Interviewer: The target is ribosomal RNA small subunit methyltransferase G from Vibrio cholerae serotype O1.

Target sequence: MNPLRVKLDALISKTSLTVTEQQREQLVGYVQLLDKWNKAYNLTSVRDPMEMLVKHILDSLVVSPHLVGERFIDVGSGPGLPGIPLAIMHPDKEFVLLDSLGKRIRFLKQVIHDLKINNVLPVQSRVEEFDPESGFDGVLSRAFASMTDMVNWCQHLPKPNAGVFLALKGVRPDDEITLLPEWCSVTDIKALQVPELEGERHLVILSRKG

Starting minibinder: SAEEKAMKNARFLIRMLIRGLTSAGDRVTDDEVRDDFAWLRSLFIHRGYSPAILALLDRHAEAHLEERRRARQ

The predicted pose of the binder on its target:
């Protein structure tokens, strides 16, 4: 019996998410790899792998129902959050995981290889240097201090007509919304329920004004 | 068809790899570029992509390395 698997199963049971046996194995494996590598590389401040299930895995998984489209980028992905859990949940979507630090890219490559996560491409680049030519259906990030910073730094990344920004926030960011640049607006705010996580979580969906 | 979808996805991933390598510019060596294409090739093999798709990747790798060589002349 794997205690991480028992805990993951219990957490998932408190959600309406459908997670297959293979996906559960991949999610546990990701936590195990993160725990292993974190000892040497300080990939996350969350040291307890049981806490990683709540603060990293479930915190990522609850975004899953809100992904529209086929192609996504996770900017400043770090050790792959939320990108790796979401890619596991959506094997039919493509994810680019962007980070500027080589050790994080090497970790991601190991995760992808070991867990057979075939829909992820890690890319080592700074966001301002990465020109994808075509855009993405969704731009995910947890790396920016504000939504204004996110949309300004990532404005070249969403598809021109239908691409969106997917901002991962704690409390409902009403003050930040008033500060958004004129070209960008909020189209939806989703309150997210993360089992056993204290505090609020929100997904803010933003697009260019058309 | 499944092959058409695989080809579309392969072209996308090849483009994203090349755009990342272009972003890195001279901060990566040709050997590191070869390593990245080999890694993507391994990923394509794990996806079960056809020999036609693997050949496409190989042609893009060769073309990109030639482009880098010409830029240094």

Designer: None of these binders has been made or tested; structures and outcomes alike are computed.

Interviewer: How does the binder substitution K5Q rank against the starting design?

Designer: Level in predicted binding, so the start remains the current lead. In the binder's first helix, K5 only grazes target D92, and glutamine only grazes target E70, so little seems at stake.

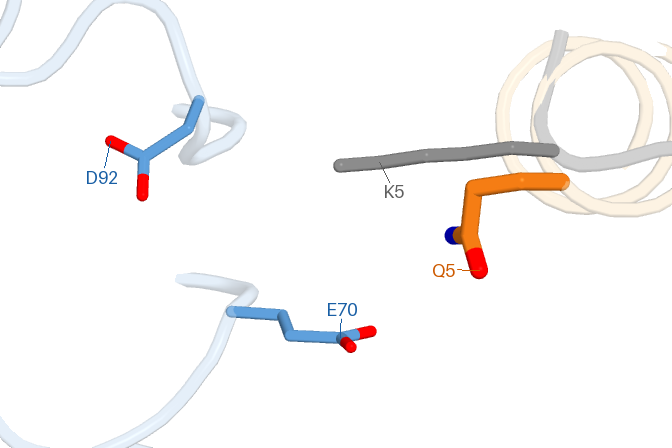
K5Q near target E70 and D92, with the old side chain gray, the new one orange and target residues blue. Each close-up shows one of several predicted models, with close polar atoms joined by dashes; some don't hold up in repeat predictions, and the text doesn't count them.

Interviewer: Do D36A, L40E and H46F together improve binding?

Designer: No, predicted binding declines sharply, with no reliable placement of the binder. In its second helix, D36A removes a salt bridge to target K109, L40E puts a charge near the target's hydrophobic L121, and H46F alters a marginal contact with target H113 and N118. Any could contribute.

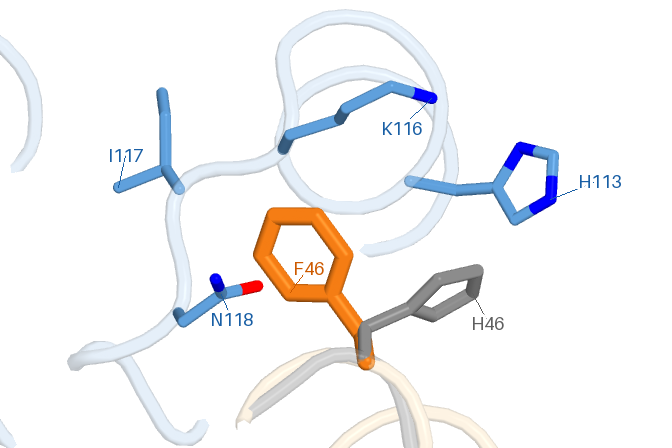
H46F overlaid on the earlier pose, with target H113, K116, I117 and N118.

Interviewer: Could K5F, S23K and L43M give a tighter hold?

Designer: No, a far looser one is predicted, and the pose is uncertain. Binder S23 hydrogen-bonds to target S125 and the E129 backbone, where a long lysine may not fit. But binder L43, which rests against target N118, changes too, as does K5.

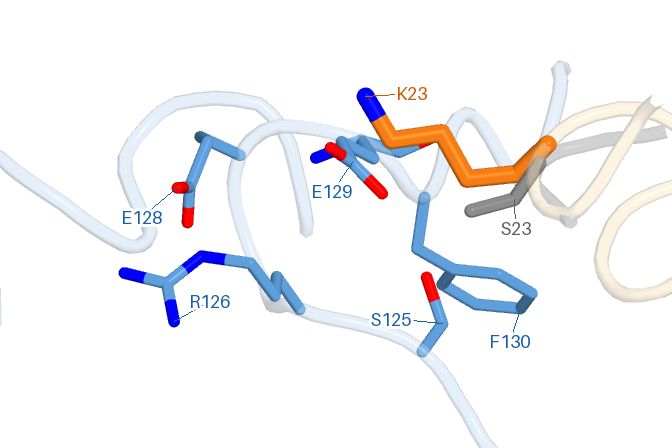
S23K overlaid on the earlier pose, with target S125, E129 and F130.

Interviewer: Would R19F make binding worse or better?

Designer: Far worse, as modelled. This first-helix arginine lies along target residues 130 to 133, forming salt bridges with D131 and E133 and a hydrogen bond to the D131 backbone. Phenylalanine keeps only packing against target P132 and E133. That acidic loop appears to want a positive hydrogen-bond donor.

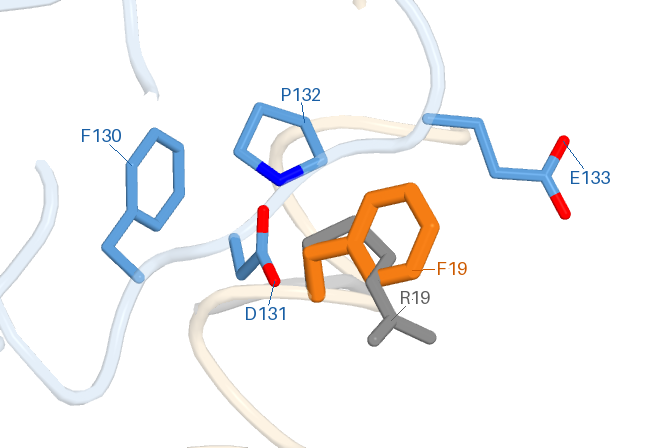
R19F beside target F130, D131, P132 and E133.

Interviewer: If built, would L13N beat the current lead?

Designer: Most likely, yes: predicted binding improves, and it becomes the current lead. Leucine lies against target L121, whereas asparagine hydrogen-bonds to target E94. The polar contact may be worth more than the packing it replaces.

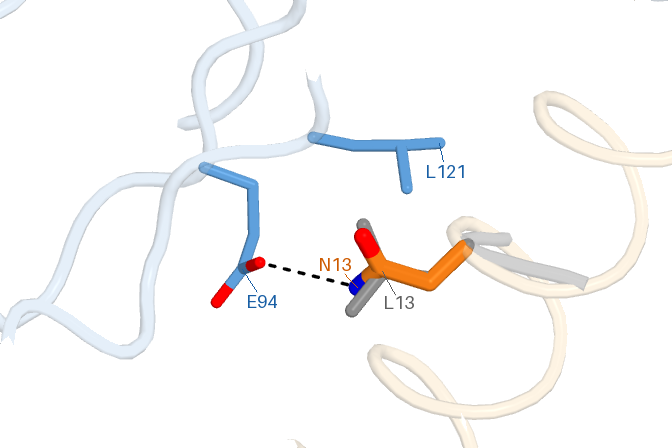
L13N with target E94 and L121.

Interviewer: Does W39E improve affinity?

Designer: No, predicted affinity drops steeply. The second-helix tryptophan nestles against target K109, I112 and P122. Glutamate gains a salt bridge to K109 but leaves the other two, suggesting that a charge pair cannot replace the ring's broad nonpolar surface.

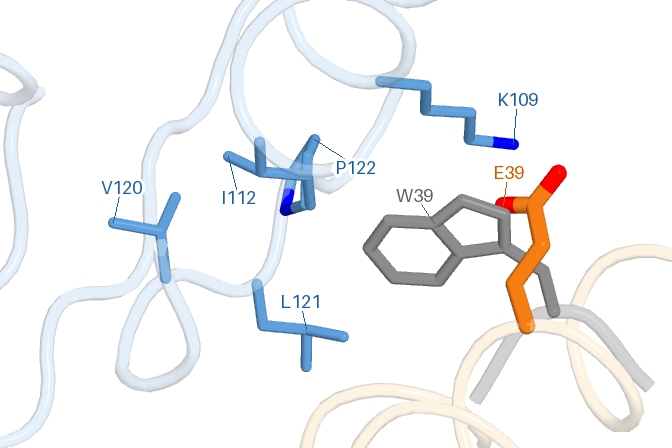
W39E with target K109, I112 and P122.

Interviewer: Where does K5Y rank against the current lead?

Designer: Below it in predicted binding. Tyrosine adds a hydrogen bond to the backbone of target D92, while binder L43 loses its packing against target N118. That loss may matter, though the contacts don't settle it.

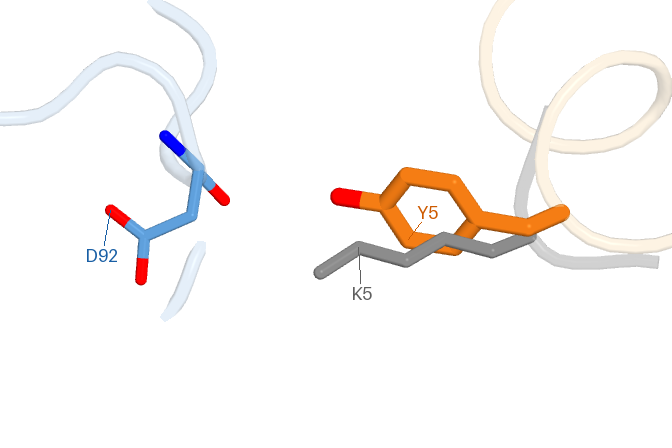
K5Y beside target D92.

Interviewer: Is binding improved by K8E, F12L and L43I?

Designer: No, it is predicted to decline greatly, without a dependable pose. Binder F12 sits against target R71, E94, V96 and F136, a patch leucine may fill poorly. The step also reverses a charge near target E70 and R71 and reshapes the side chain against target N118, so the cause isn't isolated.

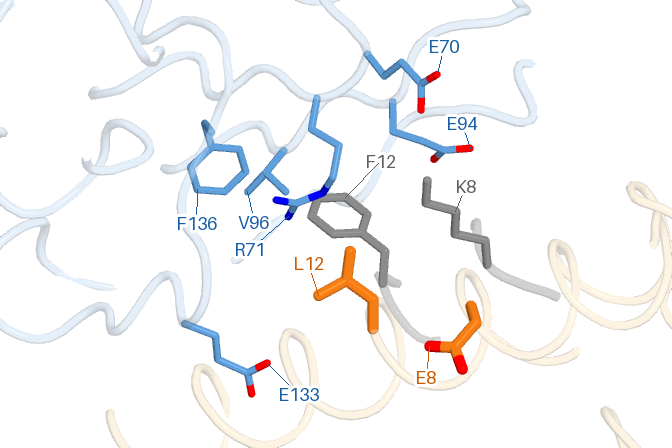
F12L and K8E with target E70, R71, E94, V96 and F136.

Interviewer: Could N9L, N13Q and R47L tighten the hold?

Designer: Yes, the modelled hold is tighter, and all three enter the current lead. Each old residue contacts target E94. Now binder L9 meets target N118 and N119, L47 meets target K116 and N118, and the longer Q13 hydrogen-bonds to the target backbone at N118 and V120 while touching L121.

Elsewhere, binder K5 gains a salt bridge to target D92. Binder F12 and M16 pick up target F95 and L121 respectively; both leave target F136, and M16 also leaves P132. A closer fit along target residues 118 to 121 may explain the gain, but the credit belongs to the set.

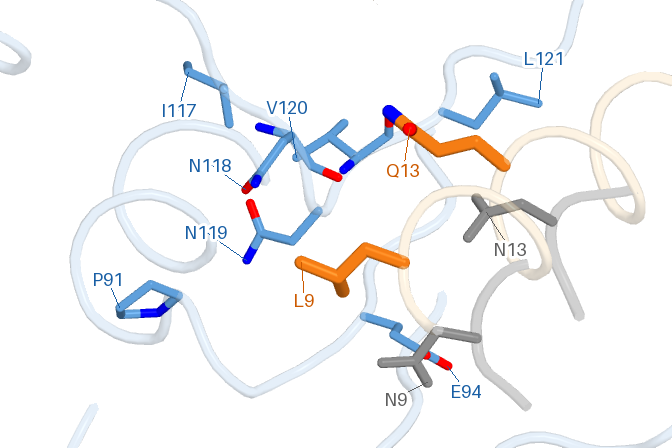
N13Q and N9L with target E94, N118, N119, V120 and L121.

Interviewer: On this background, would K5Q be better or worse?

Designer: Neither, by prediction, so K5 stays. Glutamine gives up the salt bridge and merely brushes target P91 and D92, which suggests that the bridge contributes little.

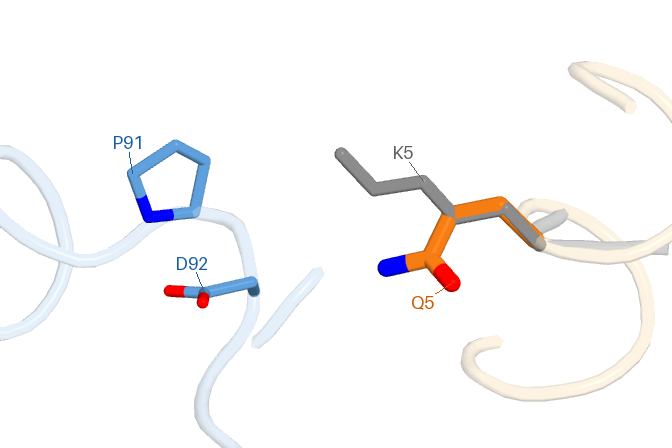
K5Q near target P91 and D92.

Interviewer: Would a variant with M16F, L43Y and H46W outdo the current lead?

Designer: Probably not; its predicted binding falls far short, with no convincing arrangement. Binder M16 contacts target V96 and L121, L43 contacts target I112 and H113, and H46 hydrogen-bonds to the H113 backbone. Three larger aromatics may crowd these occupied sites.

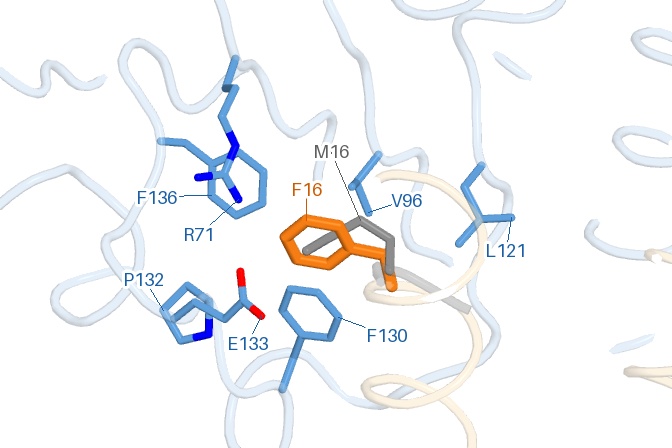
M16F with target V96, L121, P132 and F136.

Interviewer: Does Y49L raise affinity?

Designer: No, computed affinity is steady, and the current lead stands. This binder loop residue loses its hydrogen bond to target N118, and leucine finds no lasting contact. The bond looks dispensable.

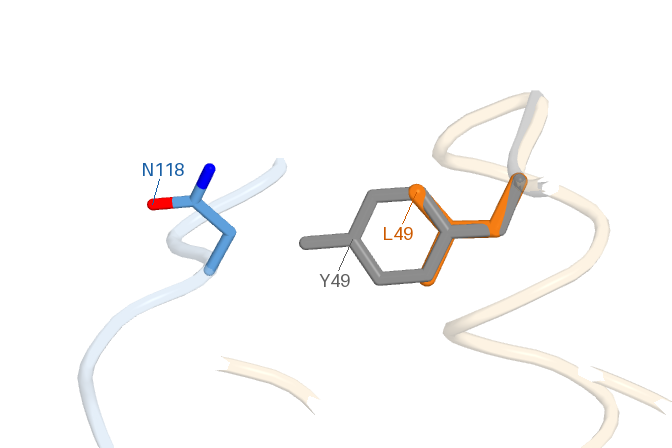
Y49L near target N118.

Interviewer: How does the combination of L9E, F12M and L17I rank?

Designer: Far below the current lead in predicted binding, with no trustworthy pose. All three sit in the first helix. L9E puts a charge where leucine meets target N118 and N119, F12M removes the ring lying against target R71, E94, F95 and V96, and L17I changes the branching beside target L121. Disrupted packing is plausible, but no single substitution can be blamed.

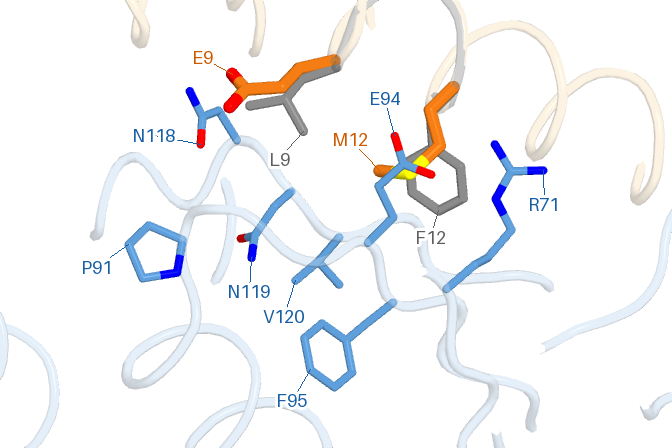
F12M and L9E overlaid on the earlier pose, with target R71, E94, F95, N118 and N119.

Interviewer: Do R15E, S23A and H46A improve binding?

Designer: No, predicted binding is on a par, so they aren't kept. R15E turns a like-charge encounter with target R71 into a salt bridge. However, S23A loses hydrogen bonds to the target backbone at E129 and D131, H46A loses one at H113, and binder R19 loses its bonds to target D131. Gains and losses may cancel, or all be small.

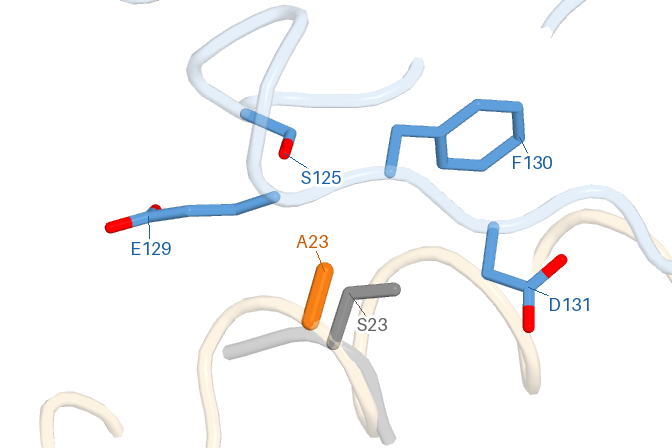
S23A with target S125, E129, F130 and D131.

Interviewer: Could F12L, M16A and L43M give a firmer hold?

Designer: No, the expected hold is much looser, and the binder's placement is unclear. F12L and M16A both shrink side chains that meet target V96, while L43M alters the contact with target I112 and H113. The nonpolar center may be left underfilled, though the three effects can't be separated.

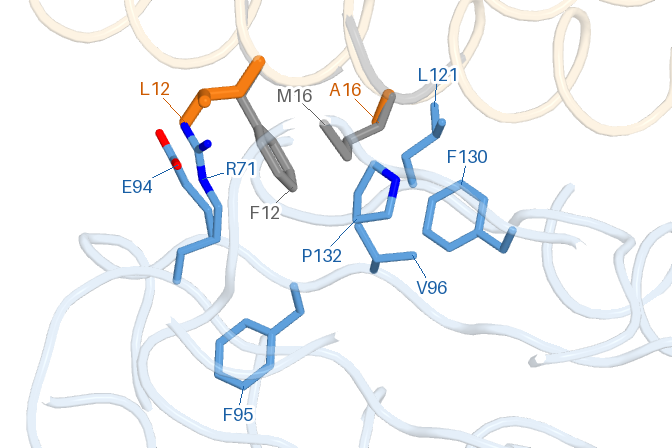
F12L and M16A overlaid on the earlier pose, with target R71, E94, F95, V96 and L121.

Interviewer: Would K5R, S23A and H46A make binding worse or better?

Designer: Neither, as computed, so the current lead is unchanged. K5R trades the salt bridge with target D92 for a hydrogen bond to the backbone of target P91. Both alanines again give up hydrogen bonds to the target backbone, this time without R15E to compensate, so those bonds seem to add little.

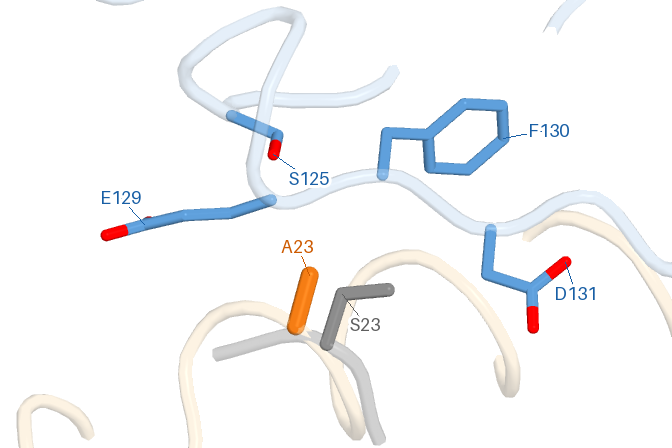
S23A beside target S125, E129, F130 and D131.

Interviewer: If built, would L9F beat the current lead?

Designer: Probably not; they are even in predicted binding, and L9 stays. The ring keeps the contacts with target N118 and N119 and also reaches D92 and E94. There appears to be room for it, but no reward for the extra contact.

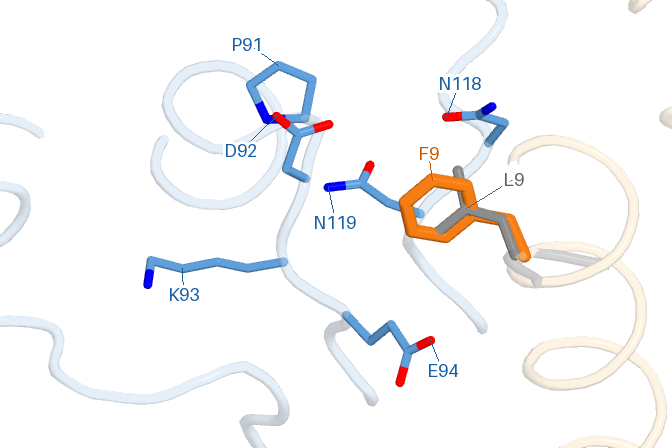
L9F with target D92, E94, N118 and N119.

Interviewer: Do M16L, S42P and L43R improve affinity?

Designer: No, predicted affinity drops sharply, and no reliable pose emerges. Binder S42 hydrogen-bonds to target H113 through both backbone and side chain; proline lacks the hydroxyl and may distort the second helix. L43R brings a charge against target I112 and H113, and M16L puts a branched side chain by target V96 and L121. Any of them could be responsible.

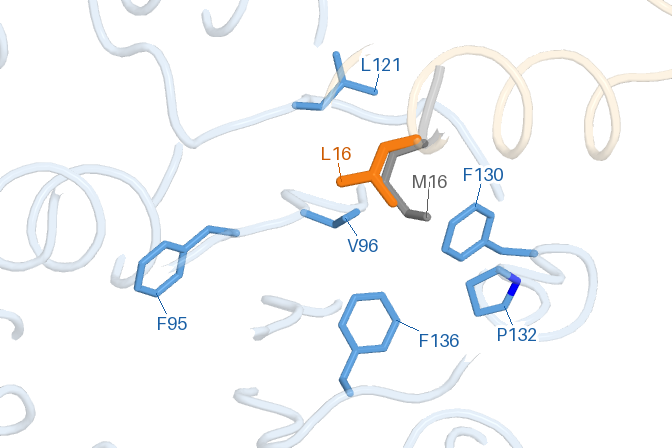
M16L overlaid on the earlier pose, with target F95, V96 and L121.

Interviewer: Which design is best overall?

Designer: The current lead, which differs from the start by N9L, L13Q and R47L. Its predicted binding is far better than the start's, and its interface is modelled with confidence.

Final minibinder: SAEEKAMKLARFQIRMLIRGLTSAGDRVTDDEVRDDFAWLRSLFIHLGYSPAILALLDRHAEAHLEERRRARQ

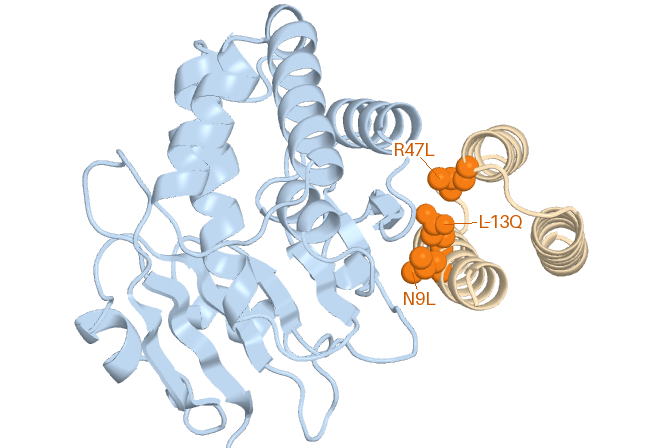
The whole final complex, with the target pale blue, the binder pale orange and side chains that differ from the start as orange spheres.

Interviewer: What does this target want from a binder?

Designer: The predictions favor arginine at binder position 19, facing target D131 and E133, and tryptophan at 39, against target K109, I112 and P122. Single substitutions support both. They also favor, as a set, glutamine at 13 bonding to the target backbone at N118 and V120, with leucines at 9 and 47 beside N118. Phenylalanine serves equally at 9.

Binder F12 and M16 over target V96, and binder L43 against target I112 and H113, seem best kept as they are: every step changing them is far worse in predicted binding, though each involves several substitutions. The hydrogen bonds from binder S23, H46 and Y49 look optional, and position 5 accepts lysine, glutamine or arginine.

The predictions disfavor phenylalanine at 19, glutamate at 39, tyrosine at 5, and combinations that shrink, enlarge or add charge to the nonpolar center of the interface.